User: The target is a DJ-1/PfpI family protein from Clostridia: MVYVMLADGFEEIEALSVVDVLRRANIDVCTVSISDSKTVTGAHKISVVSDILISDADLNNADMVVLPGGMPGTTNLDNNDILQEGLSFRVKNTKWIAAICAAPMILGKKGYLKGLEAVCFPGFEKDLIGATIKNENVVISENFITSKGPGTALDFALAIVSVLKDKDIAKEIKSSMQISN
The starting design is a 66-residue minibinder: GRLTPEERAAAERARRIELIERIEAAFRAAHAIEKSKDQGVSEEERRRRLDAIDEELDDLQRQLIQ

Backbone model:
Amino acid sequence: MVYVMLADGFEEIEALSVVDVLRRANIDVCTVSISDSKTVTGAHKISVVSDILISDADLNNADMVVLPGGMPGTTNLDNNDILQEGLSFRVKNTKWIAAICAAPMILGKKGYLKGLEAVCFPGFEKDLIGATIKNENVVISENFITSKGPGTALDFALAIVSVLKDKDIAKEIKSSMQISN
Amino acid sequence: GRLTPEERAAAERARRIELIERIEAAFRAAHAIEKSKDQGVSEEERRRRLDAIDEELDDLQRQLIQ
């Protein structure tokens, strides 16, 4: 199970690209509202109905937890205590976490990316404490996957597929979705 | 005595874990202050508490990258 975490103000392209691409790959993906309502409104006013509330999520045993960007979505994720406990457990146990756009700062501020390679939305680099900032669309470093923003959201989702399935399946999906090389 | 390379690496991992746990605790404390409306606590006192936590975070983050 992959959890895609949704907070009010989430980046719609980033979150929904992950959900769409992973479902094409037959990866079990579940959208999780961090609030007490399943209705979550994105940063550009597209509302979605999440699959579950965070109180019903098993963040510790998930195959991956995915953090979309967007503002104030990133801030709202960063301020959620249940999510923070889950991220701490996952880091301590070397479990997959993926974050895109501003969301890598949630990990970087706590030192989780120290000694690793990462990318983020331009302007958030100082929050990636101790990380080597790359100039790539997607970076996979140990148990972390990071990406830049909405324009790299499909690359981000395909990297998740390659890690959880394999590169050949990711290439097939990329081709079927008409994504240019 | 002197530590083996393996023992030195384990000590460094333990130090990093401890620093990260203190950073996590500091962020939780700051968040609790920002979310709560403490009766009898002035806005000036709230700002002082948050400023103290910010100083601690800066110090811990500097120690982490050293």
Where does it sit?

Reply: It lies across target helices bearing D81, S88, K92, K109 and K110, and loops bearing Y112, K114 and I129. The binder's first helix contributes I20, E21, I23, E24, F27 and H31, and its second Q61, L64 and I65. All structures and outcomes here come from computational prediction, so real binding may differ. Each design is compared with the incumbent, the best so far.

User: I only have budget for variants that improve binding. Does E21R qualify?

Reply: It doesn't; predicted binding drops sharply. The binder's E21 forms a salt bridge with the target's K92, whereas the arginine design cannot be placed reliably. Putting a positive charge opposite that lysine probably turns attraction into repulsion.

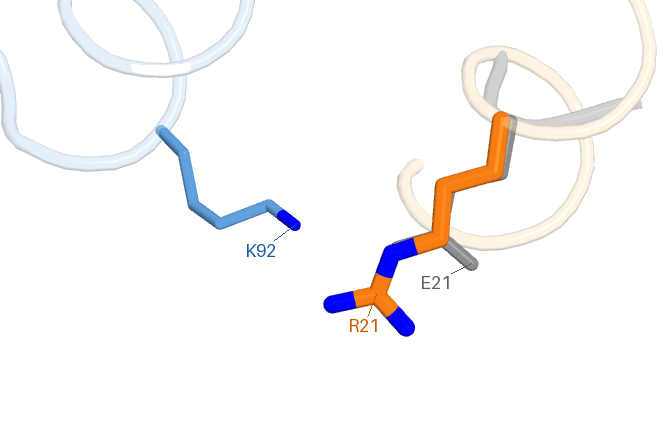
E21R is overlaid on the incumbent's pose near K92, with the old side chain gray, the new one orange and target residues blue. The close-ups each come from a single predicted structure, whose polar contacts are dashed; the discussion ignores those that don't recur across predictions.

User: If the L64E variant were made, would it lose grip on the target?

Reply: Yes, its modelled grip would loosen greatly. L64 rests against the target's G111 and K114, and its backbone hydrogen-bonds to K114. Glutamate makes no lasting contact, and the binder shifts: its R13, R16 and L19 reach the target's T94, E142 and K114 respectively, while H31 stops packing on N79. This spot seems to need a nonpolar side chain, despite the nearby lysine.

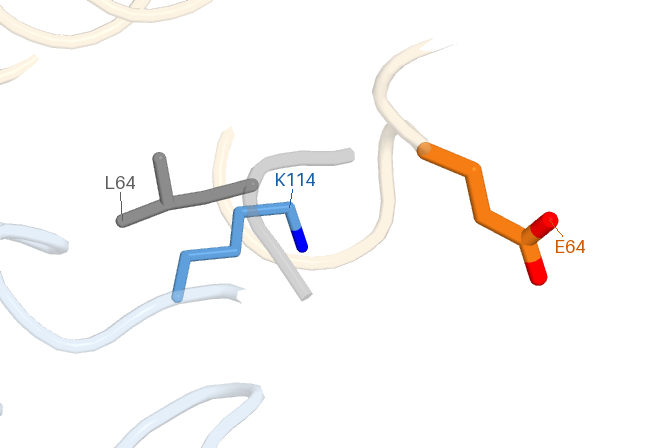
L64E is shown near the target's K114, with the old binder overlaid on the new pose.

User: Say what E24V does to the interaction with the target.

Reply: It loosens the predicted interaction drastically. E24 hydrogen-bonds to the target's S88 and Y112 and lies against that tyrosine. With valine, no convincing pose emerges, plausibly because its short, nonpolar side chain cannot accept hydrogen bonds.

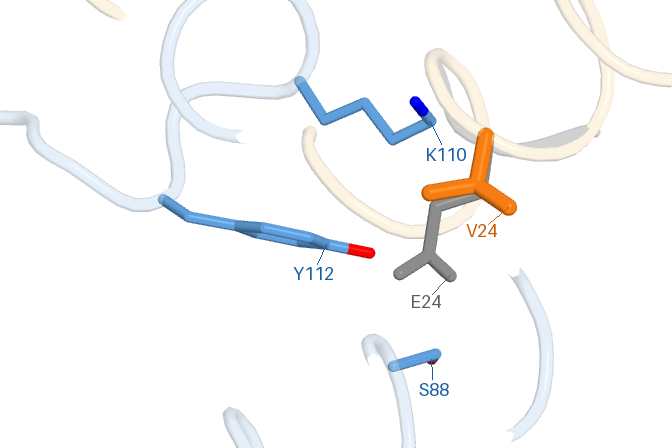
E24V is overlaid on the incumbent's pose beside the target's S88, K110 and Y112.

User: State whether R16E with E24G is favourable or unfavourable for binding.

Reply: Strongly unfavourable, as modelled. R16 only grazes the target's K114, while E24 bonds to S88 and Y112, and the double mutant finds no dependable pose. Losing the E24 side chain is the likelier cause given E24V, but this design cannot separate the mutations.

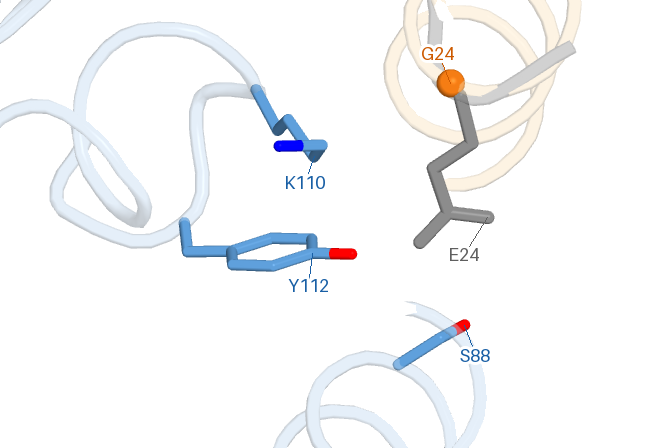
E24G is overlaid on the incumbent's pose beside the target's S88, K110 and Y112.

User: Tag the H31Y variant with one of: better, worse, tie.

Reply: Worse, by a wide predicted margin. H31 packs against the target's N79 and hydrogen-bonds to its backbone and to D81. The tyrosine design has no trustworthy placement; the larger ring may be unable to reproduce that polar arrangement.

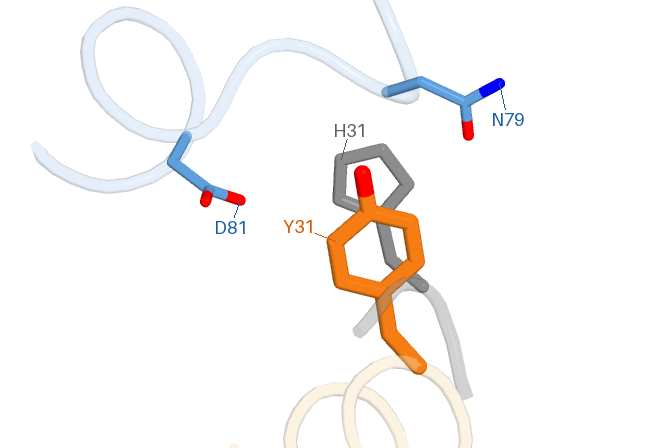
H31Y is shown with the target's N79 and D81.

User: Does H31G earn a place in my budget?

Reply: It doesn't; expected binding goes down. Glycine keeps none of histidine's contacts with the target's N79 and D81. That loss probably explains the decline, though glycine also tends to destabilize helices.

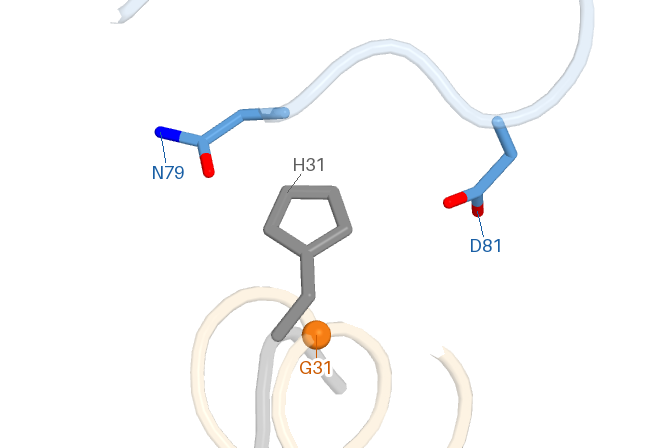
H31G is shown with the target's N79 and D81.

User: Would the Q61H variant lose grip?

Reply: No, its grip is predicted to tighten. Like glutamine, histidine hydrogen-bonds to the backbone of the target's K109 and touches I129. Elsewhere, the binder's I20 gains contact with G111. The stiffer ring may fit more snugly, though such similar contacts leave the reason unclear. This design becomes the incumbent.

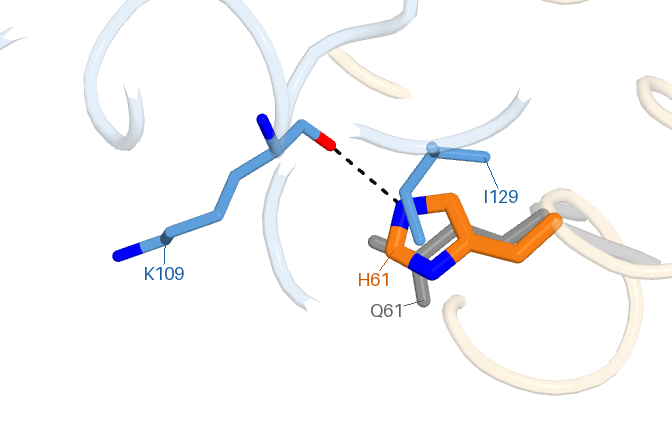
Q61H is shown with the target's K109 and I129.

User: Say what E21D with I65L does to the interaction.

Reply: The pair tightens the modelled interaction. The shorter D21 retains the salt bridge to the target's K92, and L65 leans on I129 as isoleucine does, while I20 loses its contact with G111. These contacts don't explain the gain, and neither mutation can be credited alone. Both join H61 in the incumbent.

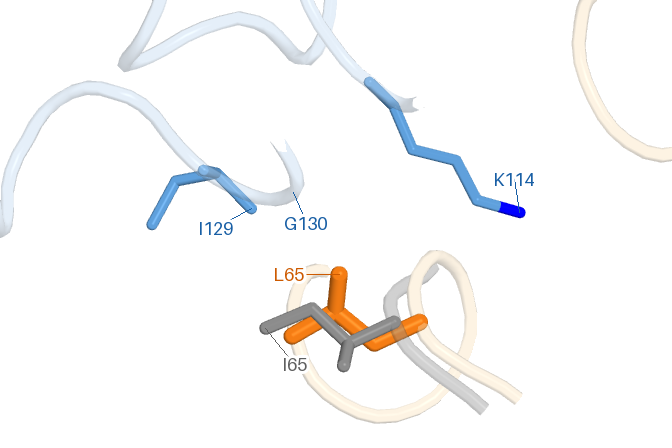
I65L is shown with the target's K114, I129 and G130.

User: Is E24T favourable or unfavourable?

Reply: Highly unfavourable in the prediction. In this incumbent, E24 forms a salt bridge with the target's K92 as well as engaging S88 and Y112. Threonine yields no reliable pose. It is polar, but presumably lacks the necessary reach and charge.

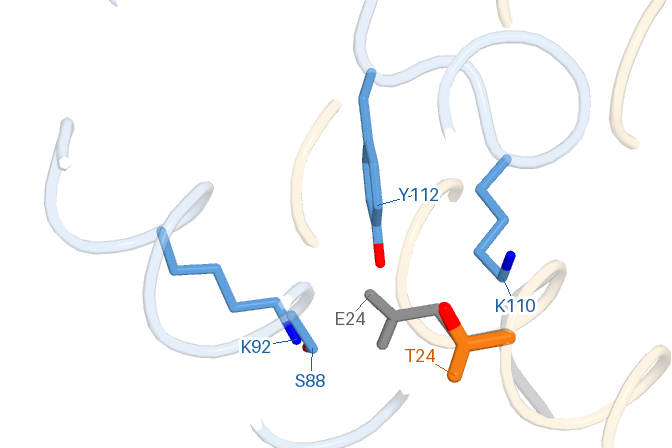
E24T is overlaid on the incumbent's pose among the target's S88, K92, K110 and Y112.

User: Tag E24D as better, worse or tie.

Reply: Worse, with a large predicted loss. Aspartate still hydrogen-bonds to the target's S88 and Y112, but pairs with K110 instead of K92 and no longer packs against Y112. The binder's H31 also loses its bond to the N79 backbone. Charge alone appears insufficient here: glutamate's extra carbon seems to matter.

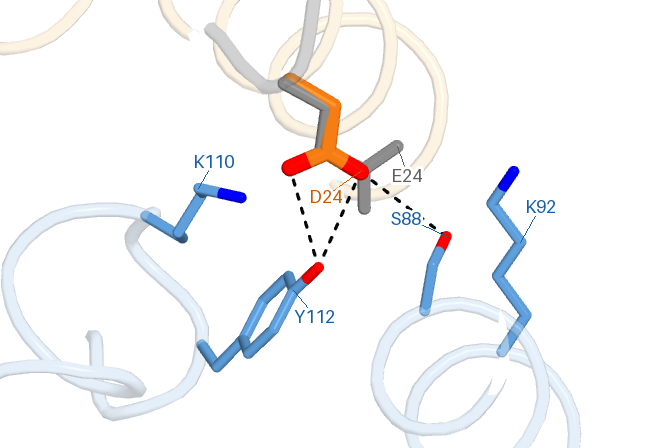
E24D is shown among the target's S88, K92, K110 and Y112.

User: On the same budget, does L65R qualify?

Reply: It doesn't; computed binding falls steeply. Arginine touches the target's I129 as leucine does, and the binder even adds contacts, I20 with G111 and L64 with I129. The contacts don't account for the drop, but a positive charge near the target's K114 and K126 may be costly.

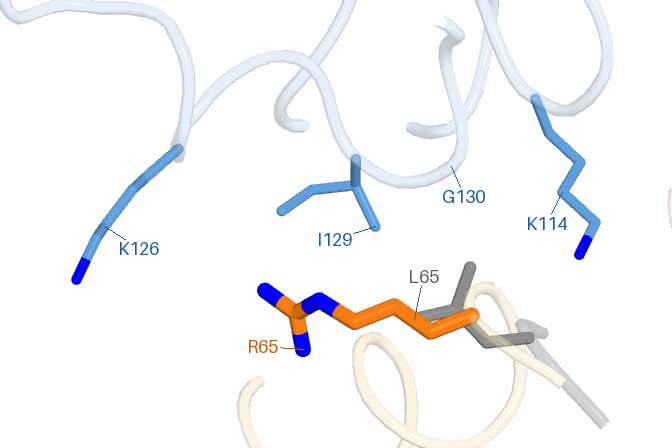
L65R is shown with the target's K114, K126, I129 and G130.

User: Would the F27V variant lose its hold?

Reply: Yes, its hold is expected to loosen severely. F27 lies against the target's K109 and K110, residues whose long hydrocarbon stems offer a ring a nonpolar surface. The valine design has no credible pose, probably because it is too small to cover them.

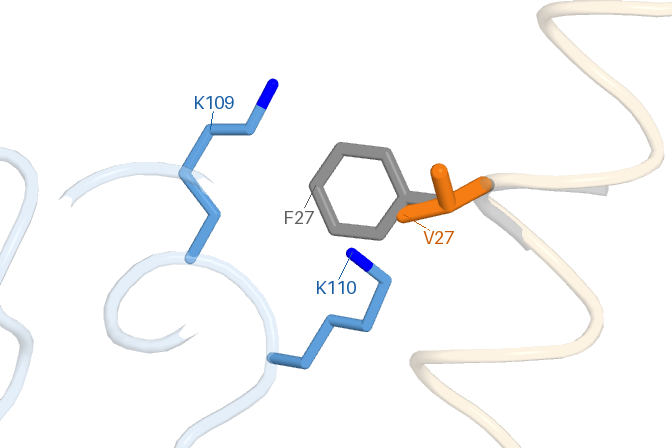
F27V is overlaid on the incumbent's pose beside the target's K109 and K110.

User: What does H31R do to the interaction?

Reply: It tightens it, according to the prediction. Arginine gives up histidine's hydrogen bond to the target's N79 backbone but still packs on N79, reaches Q84, and turns the hydrogen bond with D81 into a salt bridge. A long, positive side chain seems well matched to this acidic end of the site. R31 enters the incumbent.

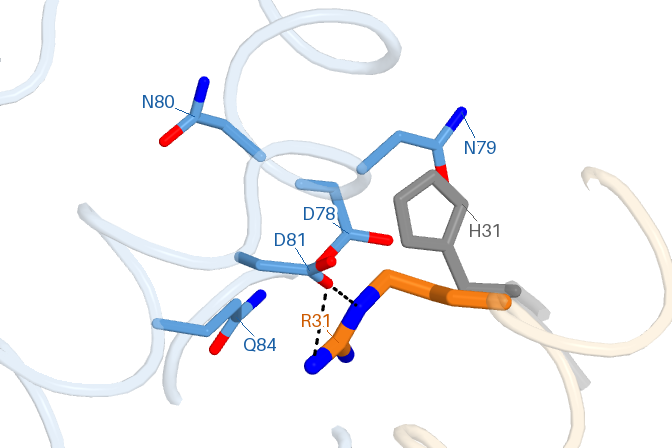
H31R is shown with the target's D78, N79, N80, D81 and Q84.

User: State whether R31Y is favourable or unfavourable.

Reply: Unfavourable, as computed. In this background tyrosine does settle against the target's N79 and bonds to its backbone, but arginine's contacts with D81 and Q84 disappear. That suggests engaging D81 is worth more than the backbone bond.

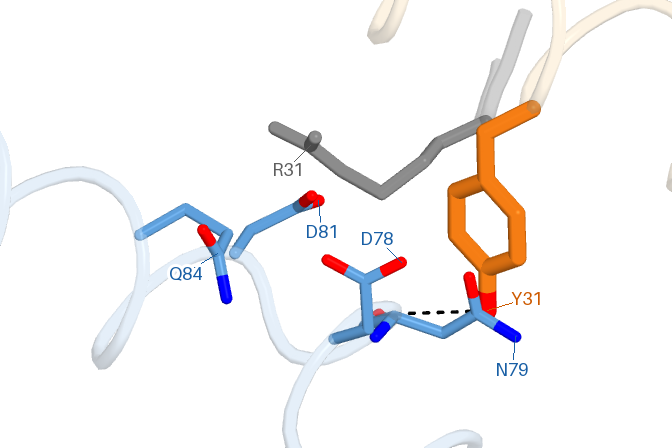
R31Y is shown with the target's D78, N79, D81 and Q84.

User: Better, worse or tie for L64N?

Reply: Worse, in the prediction. The backbone hydrogen bond to the target's K114 survives, but leucine's packing on G111 and K114 does not. Together with L64E, this suggests the nonpolar side chain makes its own contribution.

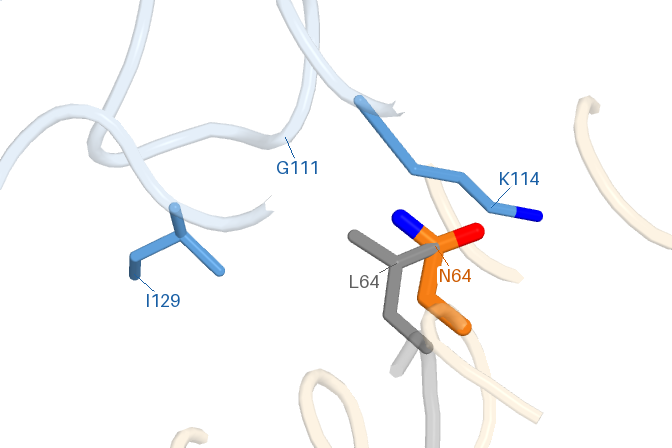
L64N is shown with the target's G111, K114 and I129.

User: Does F27L qualify for my budget?

Reply: It doesn't; modelled binding declines. Leucine keeps phenylalanine's contact with the target's K110 but misses K109, and the binder's L64 comes away from G111. The loss is milder than with valine, which fits a need for a broad nonpolar surface.

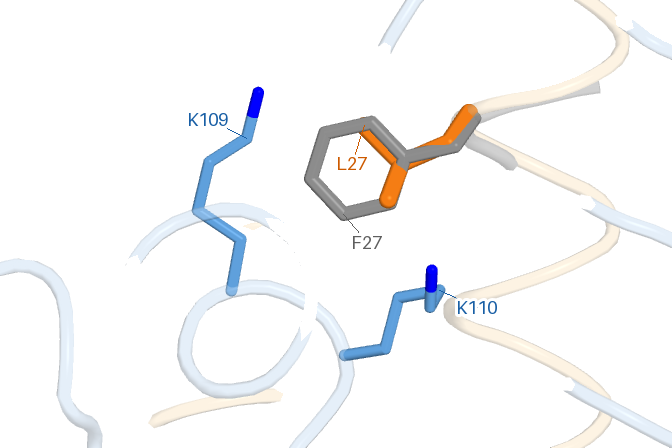
F27L is shown with the target's K109 and K110.

User: If H61M were made, would it lose grip?

Reply: Yes, its predicted grip would loosen. Methionine keeps the packing on the target's I129 and adds K110, but cannot donate a hydrogen bond to the K109 backbone. Glutamine and histidine both make that bond, so its loss is the probable cause.

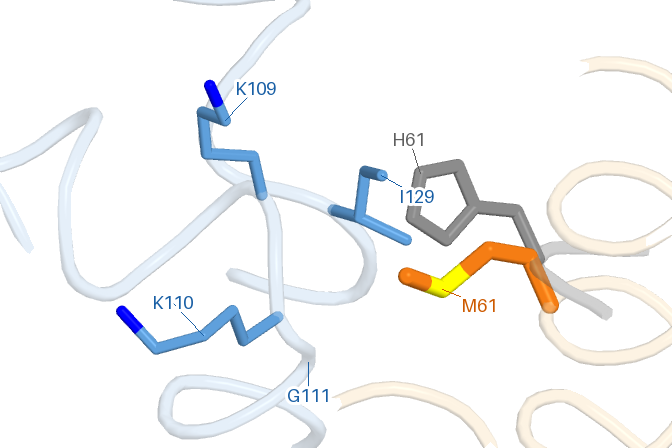
H61M is shown with the target's K109, K110, G111 and I129.

User: Say what R49A does to the interaction.

Reply: Nothing notable; the predicted interaction holds. Neither arginine nor alanine at this position in the second helix makes a persistent target contact, so there is presumably little to gain or lose. The incumbent keeps R49.

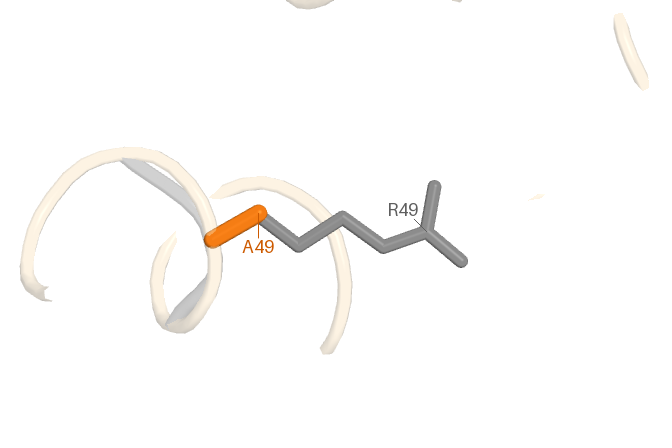
R49A is shown, with no target residue near enough to draw.

User: Which design is best overall?

Reply: The one carrying E21D, H31R, Q61H and I65L. It is predicted to bind far better than the start, with a confidently modelled interface in which the binder's unchanged K35 also forms a salt bridge with the target's D81.
Its sequence is: GRLTPEERAAAERARRIELIDRIEAAFRAARAIEKSKDQGVSEEERRRRLDAIDEELDDLHRQLLQ

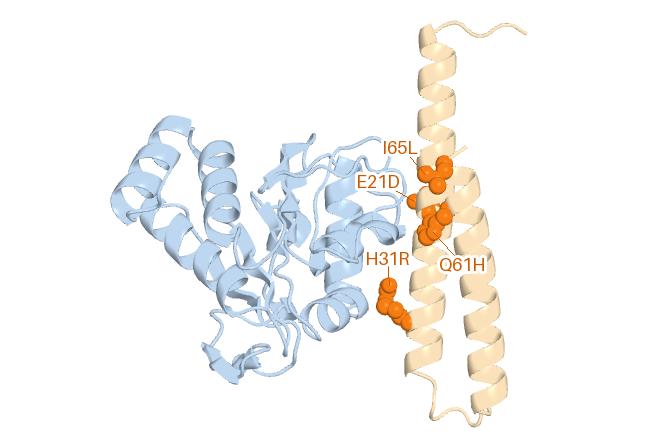
The final complex shows the target in pale blue and the binder in pale orange, with orange spheres for side chains that differ from the start.

User: What does this target want from a binder?

Reply: On the binder's first helix, the predictions favor glutamate at 24, reaching the target's S88, K92 and Y112; every replacement tried fares far worse, even aspartate. They favor an acid at 21 facing K92, phenylalanine at 27 across K109 and K110, and arginine at 31 facing D81. The binder's I20 and I23 add packing on Y112 and K110, though neither is varied here.

On the second helix, they favor a hydrogen-bond donor at 61 for the target's K109 backbone, preferably histidine, along with leucine at 64 against G111 and K114 and a nonpolar residue at 65 against I129.

They argue against arginine at 21 or 65, smaller side chains at 24 or 27, tyrosine or glycine at 31, methionine at 61, and polar residues at 64. The target's lysines appear to offer both charge and nonpolar surface, so the favored partner depends on which part the binder meets.